The target was CTP synthetase from Halobacteria.

Target sequence: MSEESQPTRAIVAGPDADGLGEALENEGVDVTRLDGVISRPQLEEAGIVDADLYVLTDVGQATTIPIVCDLTDEIRTVVYTEDSIPEFVKAQLDIAVDPKLLTPAIVAEELLG

Starting nanobody (VHH) binder, numbered sequentially along its chain: EVQLLESGGGEVQPGGSLRLSCAASGFTSSYSHSSWYRQAPGKQREWVSHINSGGRIFYAESVKGRFTISRDNAKNTLYLQMSSLRAEDTAVYYCARIYRSGFPWTAVWGQGTLVTVKP

Predicted complex (target, then binder):
Amino acid sequence: MSEESQPTRAIVAGPDADGLGEALENEGVDVTRLDGVISRPQLEEAGIVDADLYVLTDVGQATTIPIVCDLTDEIRTVVYTEDSIPEFVKAQLDIAVDPKLLTPAIVAEELLG
Amino acid sequence: EVQLLESGGGEVQPGGSLRLSCAASGFTSSYSHSSWYRQAPGKQREWVSHINSGGRIFYAESVKGRFTISRDNAKNTLYLQMSSLRAEDTAVYYCARIYRSGFPWTAVWGQGTLVTVKP
Repeated sequence: MSEESQPTRAIVAGPDADGLGEALENEGVDVTRLDGVISRPQLEEAGIVDADLYVLTDVGQATTIPIVCDLTDEIRTVVYTEDSIPEFVKAQLDIAVDPKLLTPAIVAEELLG
Repeated sequence: EVQLLESGGGEVQPGGSLRLSCAASGFTSSYSHSSWYRQAPGKQREWVSHINSGGRIFYAESVKGRFTISRDNAKNTLYLQMSSLRAEDTAVYYCARIYRSGFPWTAVWGQGTLVTVKP
């Protein structure tokens, strides 16, 4: 059914150097940004339980993926990086995209589509 | 299995036009996301244009208004109509078919076709 009443909500973790968070904002997504060492309380305070997307742009924070999946069952987990993805998170990721393959604008459209 | 072959490149004067084609062979995917990329000498490959499975079209800001992407699904051919060409458009142009079913998302690339815009 129409989603006109509520925007898609995303939490973007990491520096977002390639601009996927910005591309999501341009598509009307409500983006909350976290950077540095990200803890479970920070994820909760950012609203992860009610978010539609969790976007990881820094594989150094890959341990947040299991934490996110423990906090909610209703989120799509996305990594957007050119770095190697640790094996321990691959089973819990829904989407992995290399910025060199697809630009942020295309990825944002494909995530919402 | 899928192979992509670009054609239509060549030398052109500034302000000129070229039409690039990308023919797919060796396959039978009914829908895949298709893109044009380009790589100028000494630079990283950059995205130019994209058409998704539903027919939505996207352009890089640098080519918007000058380039037109299209596709003929019956012939498995992707096109890029380029007009008002500038020296900065000189590059090897590649087509790509994007597959979202794998982890991570992947692409099949063509071999490229050279476009040279002379000063």

Nothing was measured in the laboratory; every structure and outcome was a computed prediction.

Versus the starting design, which served as the first baseline, the Trp105Ser variant was predicted to bind worse. The binder's Trp105, in CDR3, had rested against the target's Ile95, Val97, Leu102 and Glu110 while hydrogen bonding, backbone to backbone, with Ala96. The variant could not be placed reliably, probably because serine offered too little surface to cover this largely nonpolar patch. Trp105 was retained.

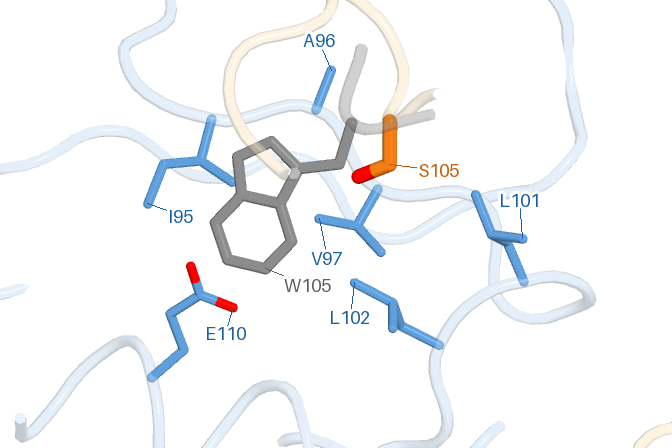
Trp105Ser is shown near target Ile95, Ala96, Val97 and Leu102, with the old side chain gray, the new one orange and target residues blue. These views use one predicted model apiece and draw its polar contacts as dashes; the description keeps to bonds found in a majority of the models.

Introducing Asn52Ser into CDR2 kept the predicted affinity about the same. Asparagine had only grazed the target's Glu109 and Glu110, and serine grazed Glu109, so there was apparently little to lose. The binder's Phe58 gained a contact with target Ile106, but the baseline did not change.

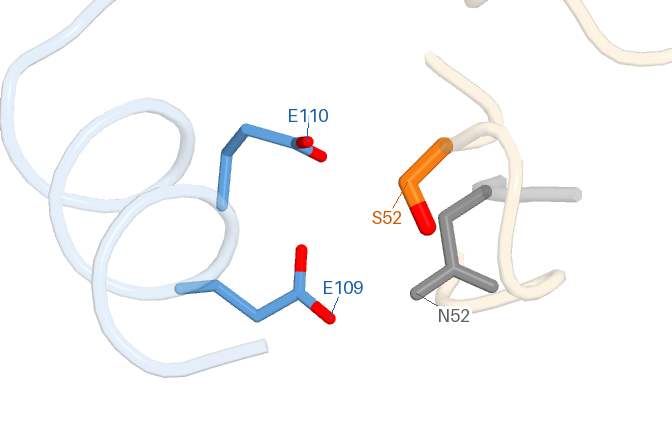
Asn52Ser is shown with target Glu109 and Glu110.

For the combination of Asn52Pro, Arg56Lys and Ala107Glu, the prediction was weakened binding. In CDR2, Arg56 had formed a salt bridge with target Glu109, which Asn52 also skirted; in CDR3, Ala107 had brushed target Leu101. No dependable complex emerged. A constrained backbone, a shorter cation or a charge beside leucine could each have been responsible, and all were discarded.

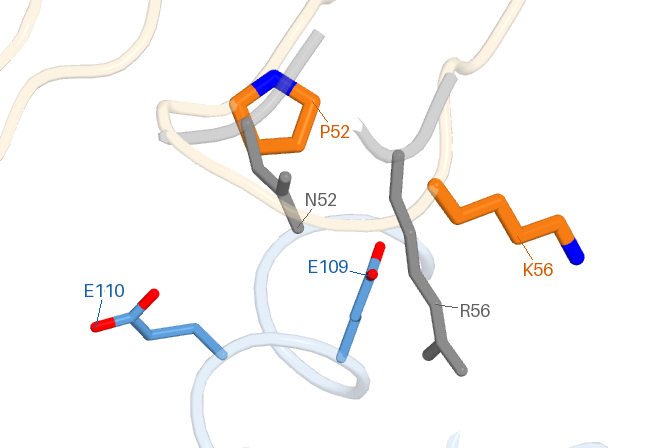
Arg56Lys and Asn52Pro are shown with target Glu109 and Glu110.

Modelling suggested that Tyr31Asp, Arg100Leu and Phe103Tyr together left affinity about where it was. Position 31, in CDR1, made no lasting contact in either form. In CDR3, Leu100 exchanged a salt bridge with target Glu110 for packing against it, and Tyr103 preserved the ring's contacts with target Lys90, Leu93 and Ala96. New interactions, from binder Asn52 to target Glu110 and binder Phe58 to target Ile106, may have offset the lost bridge. The set was not adopted.

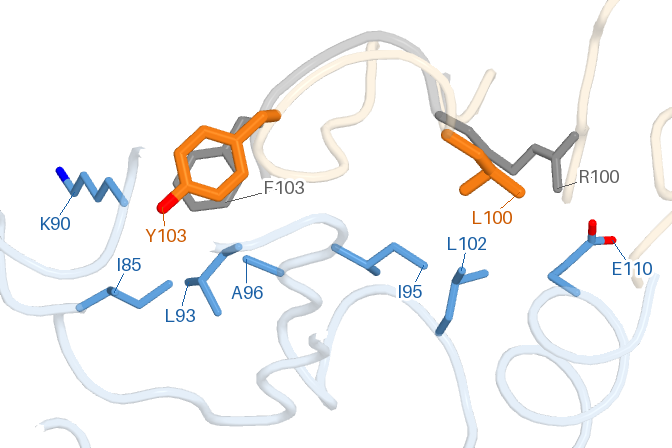
Phe103Tyr and Arg100Leu are shown with target Lys90, Leu93, Ala96 and Glu110.

The expected effect of Ile98Val was to reduce binding. This CDR3 isoleucine had lain against the target's Leu101 and Leu102, and the variant's placement was uncertain. Valine is just one methylene group smaller, which suggested that the leucines required the full reach of isoleucine. Ile98 stayed.

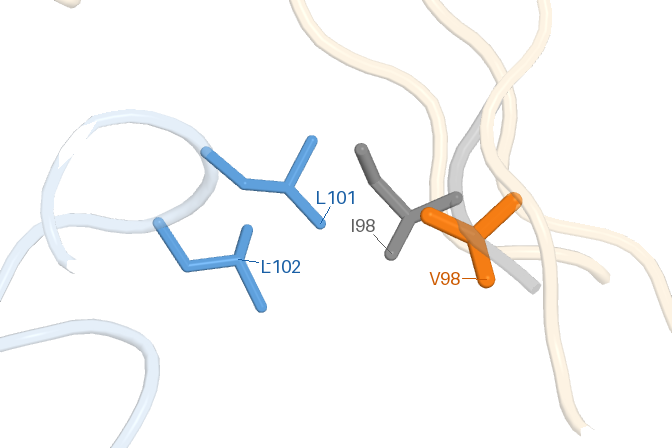
Ile98Val is laid onto the earlier design's pose beside target Leu101 and Leu102.

Compared with the baseline, Trp105Arg was predicted to bind worse and was dropped. No reliable arrangement replaced the packing of tryptophan on target Ile95, Val97 and Leu102. Since both a small polar residue and a long charged one had fared poorly, the site appeared to favor a broad hydrophobic ring.

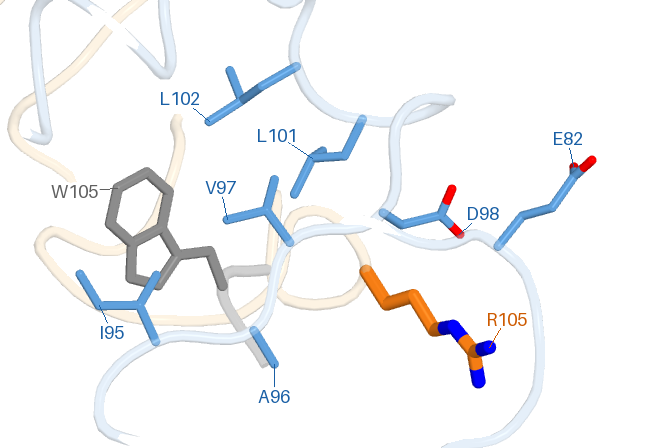
Trp105Arg is laid onto the earlier design's pose near target Ile95, Ala96, Val97 and Leu102.

Introducing Phe58Arg into CDR2 raised the predicted affinity. Phenylalanine had simply leaned on the target's Glu109, whereas arginine formed a salt bridge with it, alongside the one from binder Arg56. The carboxylate probably preferred a partner of opposite charge to a nonpolar ring. This variant became the baseline.

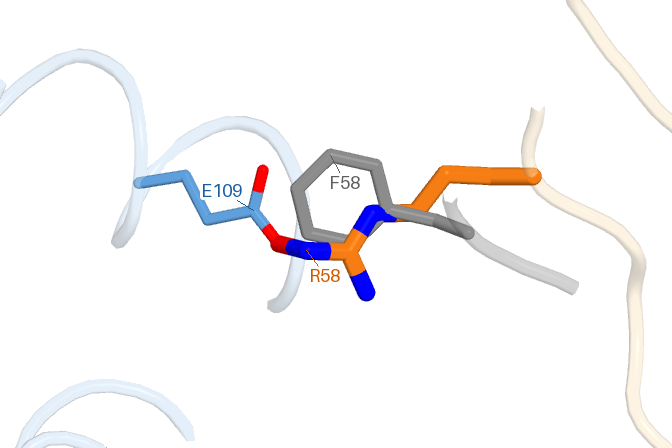
Phe58Arg is shown with target Glu109.

For Phe103Trp, the computed result was weaker binding than in the new baseline. There, the CDR3 phenylalanine had fitted along the target's Leu93, Asp94, Ile95 and Ala96. The larger indole may not have suited that space, although the modelled complex was too uncertain to show this. Phe103 was kept.

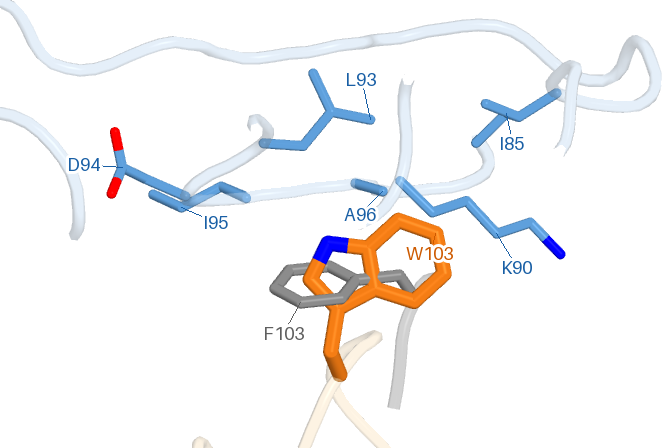
Phe103Trp is shown with target Leu93, Asp94, Ile95 and Ala96.

The model suggested that Arg58Ser left affinity far lower than before. Serine had neither the length nor the charge to reproduce the salt bridge with target Glu109, a plausible reason why the binder no longer took up a clear position. Arg58 remained in the baseline.

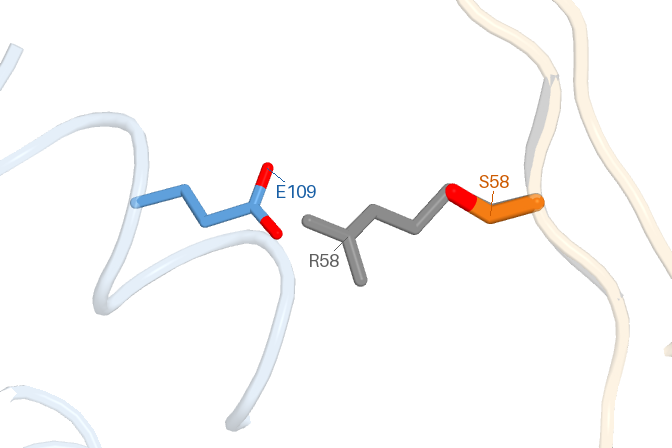
Arg58Ser is laid onto the earlier design's pose beside target Glu109.

The joint effect of Arg56Trp, Arg58Lys and Ile98Phe was to reduce predicted binding sharply. The replacements altered both arginines that had paired with target Glu109, and put a rigid ring where isoleucine had met target Leu101 and Leu102. With no trustworthy structure, the loss could not be assigned to any one of them. None was carried forward.

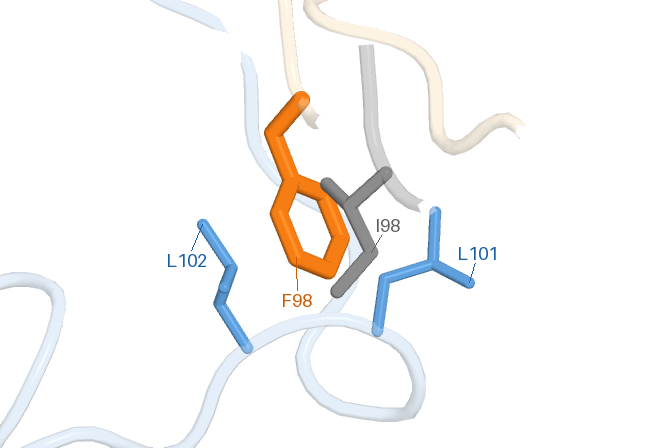
Ile98Phe is shown with target Leu101 and Leu102.

Versus the baseline, Thr106Ile was predicted to bind far worse and was set aside. This CDR3 threonine had made only glancing contact with target Leu101, and the variant gave no well-defined complex. The contacts did not explain so large a loss.

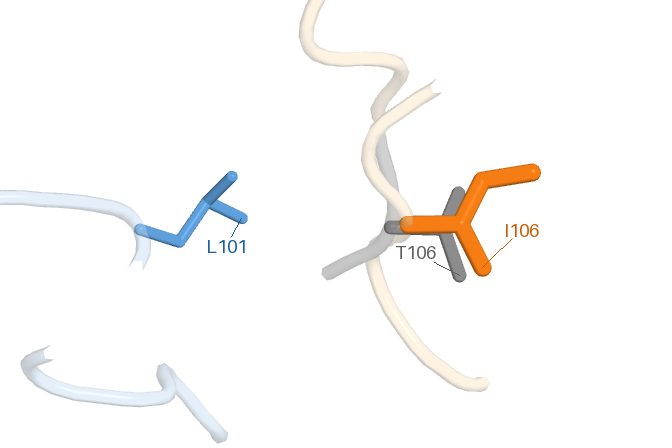
Thr106Ile is laid onto the earlier design's pose beside target Leu101.

Introducing His33Phe into CDR1 greatly raised the predicted affinity. Histidine had hydrogen bonded to target Glu110 in the starting design, but in the current baseline it merely skimmed the target's Leu102, Ile106 and Glu110. Phenylalanine packed against them, presumably because its larger, nonpolar ring better matched the aliphatic side chains. The binder's Asn52 also gained a hydrogen bond to target Glu110, and its Phe103 reached target Lys90. This variant became the baseline.

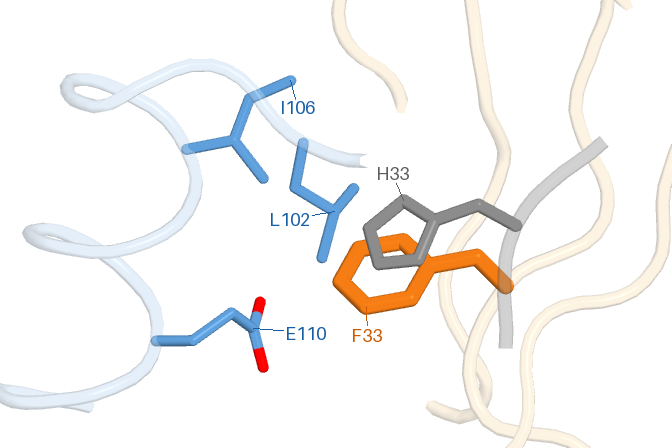
His33Phe is shown with target Leu102, Ile106 and Glu110.

For His50Thr, Pro104Trp and Thr106Val together, the prediction was much weaker binding. In CDR2, Thr50 largely gave up the packing of histidine on target Ile106. In CDR3, Trp104 kept the proline's contacts with target Ala96 and Val97 and added Ile85 and Asp98, while Val106 lost touch with the target. Despite some gains elsewhere, binder Phe33 left target Leu102, and binder Tyr37 and Asn52 lost their hydrogen bonds to the target's Leu101 backbone and Glu110, respectively. The added contacts apparently did not repay these losses, and the baseline stood.

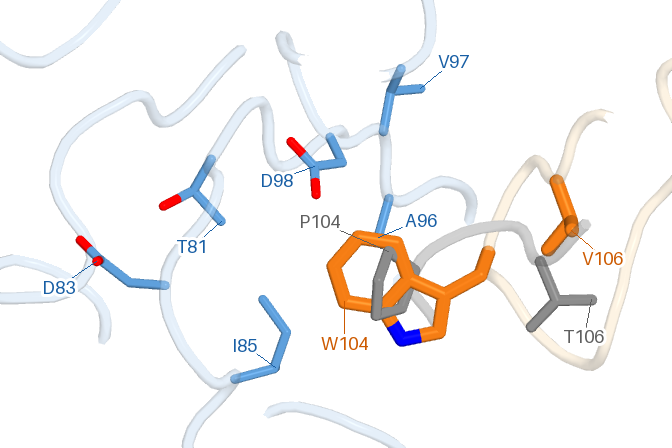
Pro104Trp and Thr106Val are shown with target Ile85, Ala96, Val97 and Asp98.

Modelling indicated that Arg100Ile left affinity far lower. Isoleucine surrendered the salt bridge to target Glu110, instead packing on target Val97 and Glu110 and forming a backbone hydrogen bond with Ala96. Meanwhile, binder Phe103 lost target Ile95, and binder Pro104 lost target Ala96 and Val97. In this setting the exchange seemed to cost CDR3 more than it gained, and Arg100 stayed.

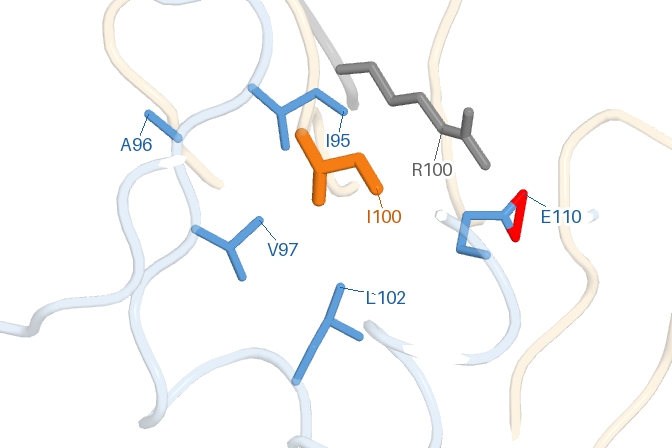
Arg100Ile is shown with target Ala96, Val97 and Glu110.

The computed effect of Phe103Tyr alone was to reduce binding greatly. Tyrosine held on to the target's Lys90 and Leu93 but lost Asp94, Ile95 and Ala96. Its hydroxyl may have been hard to accommodate in this arrangement of the loop, though the same replacement had been tolerated in an earlier combination. The baseline was unchanged.

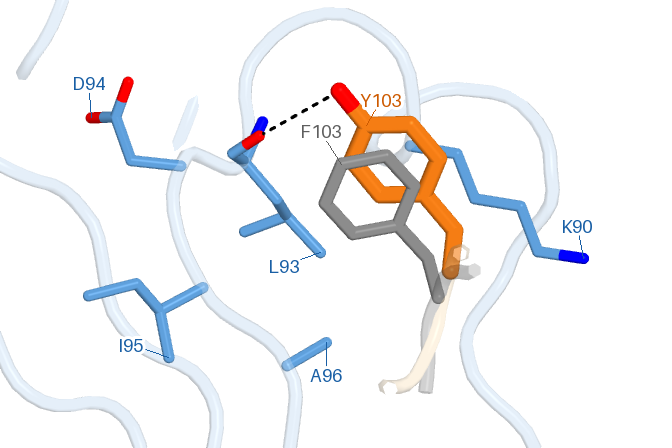
Phe103Tyr is shown with target Lys90, Leu93, Asp94, Ile95 and Ala96.

Against the baseline, the variant combining Arg58Trp, Arg100Ile and Phe103Tyr was predicted to bind better. Trp58 replaced the salt bridge to target Glu109 with a hydrogen bond and packed on both Glu109 and Ile106. Ile100 left target Glu110 to lie on Ile95 and Val97, bonding to the backbone of Ala96, while Tyr103 retained only target Lys90.

The binder also shifted on the target. Its Gly102 gained a backbone hydrogen bond with target Asp94, His50 reached target Leu102, and Trp105 reached target Ile85, although Trp105 lost its backbone bond and Pro104 its packing. Two of these replacements had been strongly unfavorable alone, so their value probably depended on the combination and its new pose. All three entered the baseline.

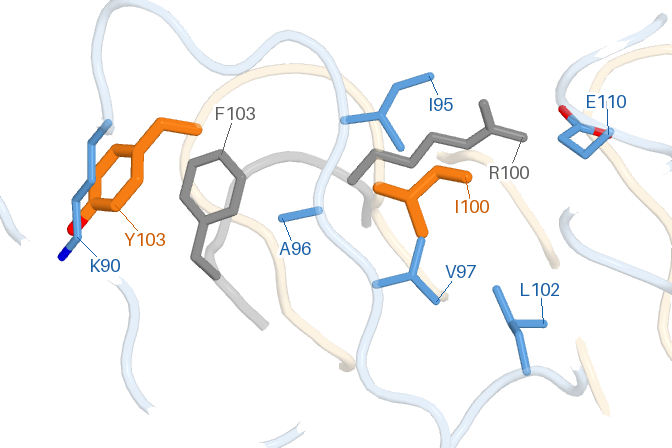
Phe103Tyr and Arg100Ile are shown with target Lys90, Ile95, Ala96, Val97 and Glu110, the old binder being laid onto the new pose.

Introducing the reversion Ile100Arg lowered the predicted affinity severely. Arginine regained the salt bridge with target Glu110 but came close to the like charge of target Arg76, and the isoleucine's hold on the strand disappeared. The pose moved again, separating binder Gly102 from target Asp94 and binder Trp105 from target Ile85 and Lys90. Ile100 was kept: the preference at this position had reversed in the presence of Trp58 and Tyr103.

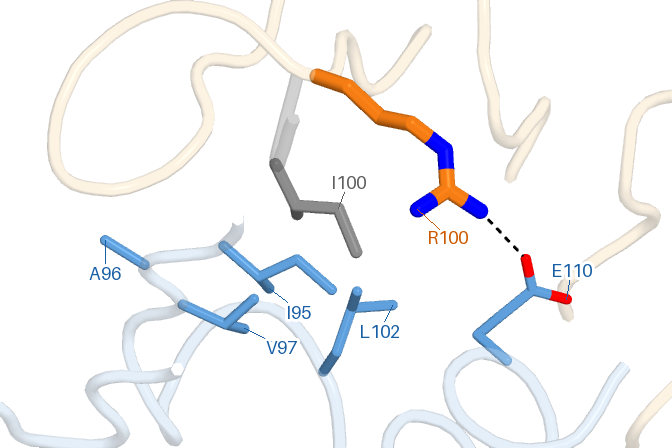
Ile100Arg is shown with target Ile95, Ala96, Val97 and Glu110.

For Arg56Ala, Ile100Gln and Gly102Ser together, the computed result was far weaker binding, and no reliable complex was found. Alanine could not form the salt bridge to target Glu109, glutamine brought a polar group to the position facing target Ile95 and Val97, and serine may have restricted the backbone that had bonded to target Asp94. These effects could not be separated, and the set was discarded.

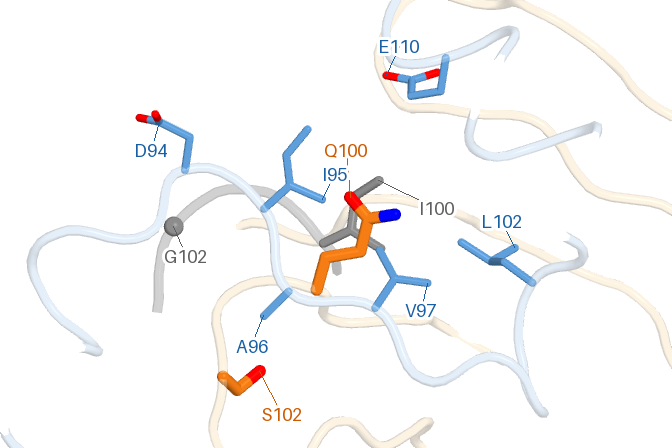
Ile100Gln and Gly102Ser are shown with target Asp94, Ile95, Ala96 and Val97.

The model suggested that Ser101Thr left affinity essentially where it was. Either residue at this CDR3 position only brushed the target's Asp94 and Ile95, so the added methyl group apparently had little to engage. Ser101 was retained.

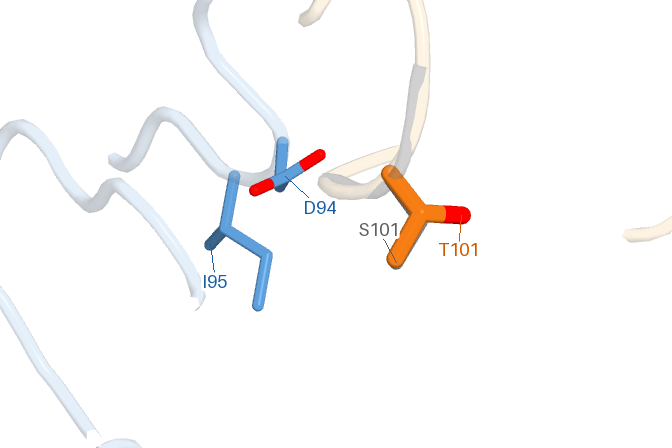
Ser101Thr is shown with target Asp94 and Ile95.

The best design overall carried His33Phe, Phe58Trp, Arg100Ile and Phe103Tyr. It had a confidently modelled interface and was predicted to bind far better than the starting design.

Final sequence: EVQLLESGGGEVQPGGSLRLSCAASGFTSSYSFSSWYRQAPGKQREWVSHINSGGRIWYAESVKGRFTISRDNAKNTLYLQMSSLRAEDTAVYYCARIYISGYPWTAVWGQGTLVTVKP

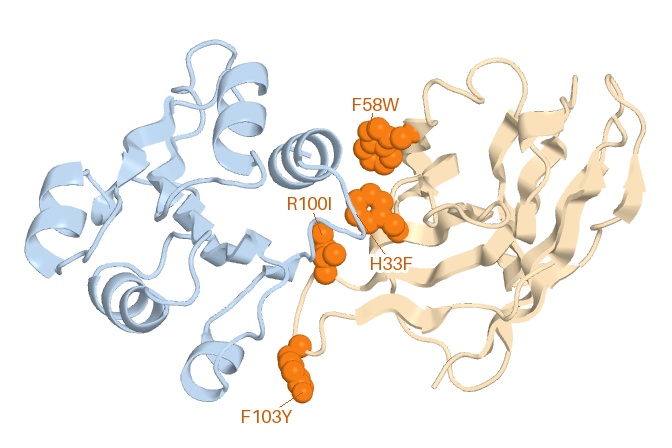
The whole final complex is shown with the target pale blue, the binder pale orange and the side chains that differ from the start as orange spheres.

Taken together, the predictions favored a binder that covered the target's Leu101, Leu102 and Ile106 with well-fitted nonpolar side chains, notably Phe33 and Ile98, supported by His50 and the framework residues Tyr37, Trp47 and Trp109. For the target's helical Glu109 and Glu110, they favored charged or hydrogen-bonding partners: binder Arg56, Asn52, and at position 58 either arginine or, in the final combination, tryptophan. Along the target's Asp94 to Val97, they favored a CDR3 that paired backbone with backbone through Ile100 and Gly102 and laid the broad ring of Trp105 alongside.

The predictions disfavored shortening binder Ile98, placing serine at 58, serine or arginine at 105, tryptophan at 103 or isoleucine at 106. Binder positions 58, 100 and 103 were best chosen as a set: Arg100 and Phe103 were preferred alongside Arg58, whereas Ile100 and Tyr103 improved predicted binding only in combination with Trp58.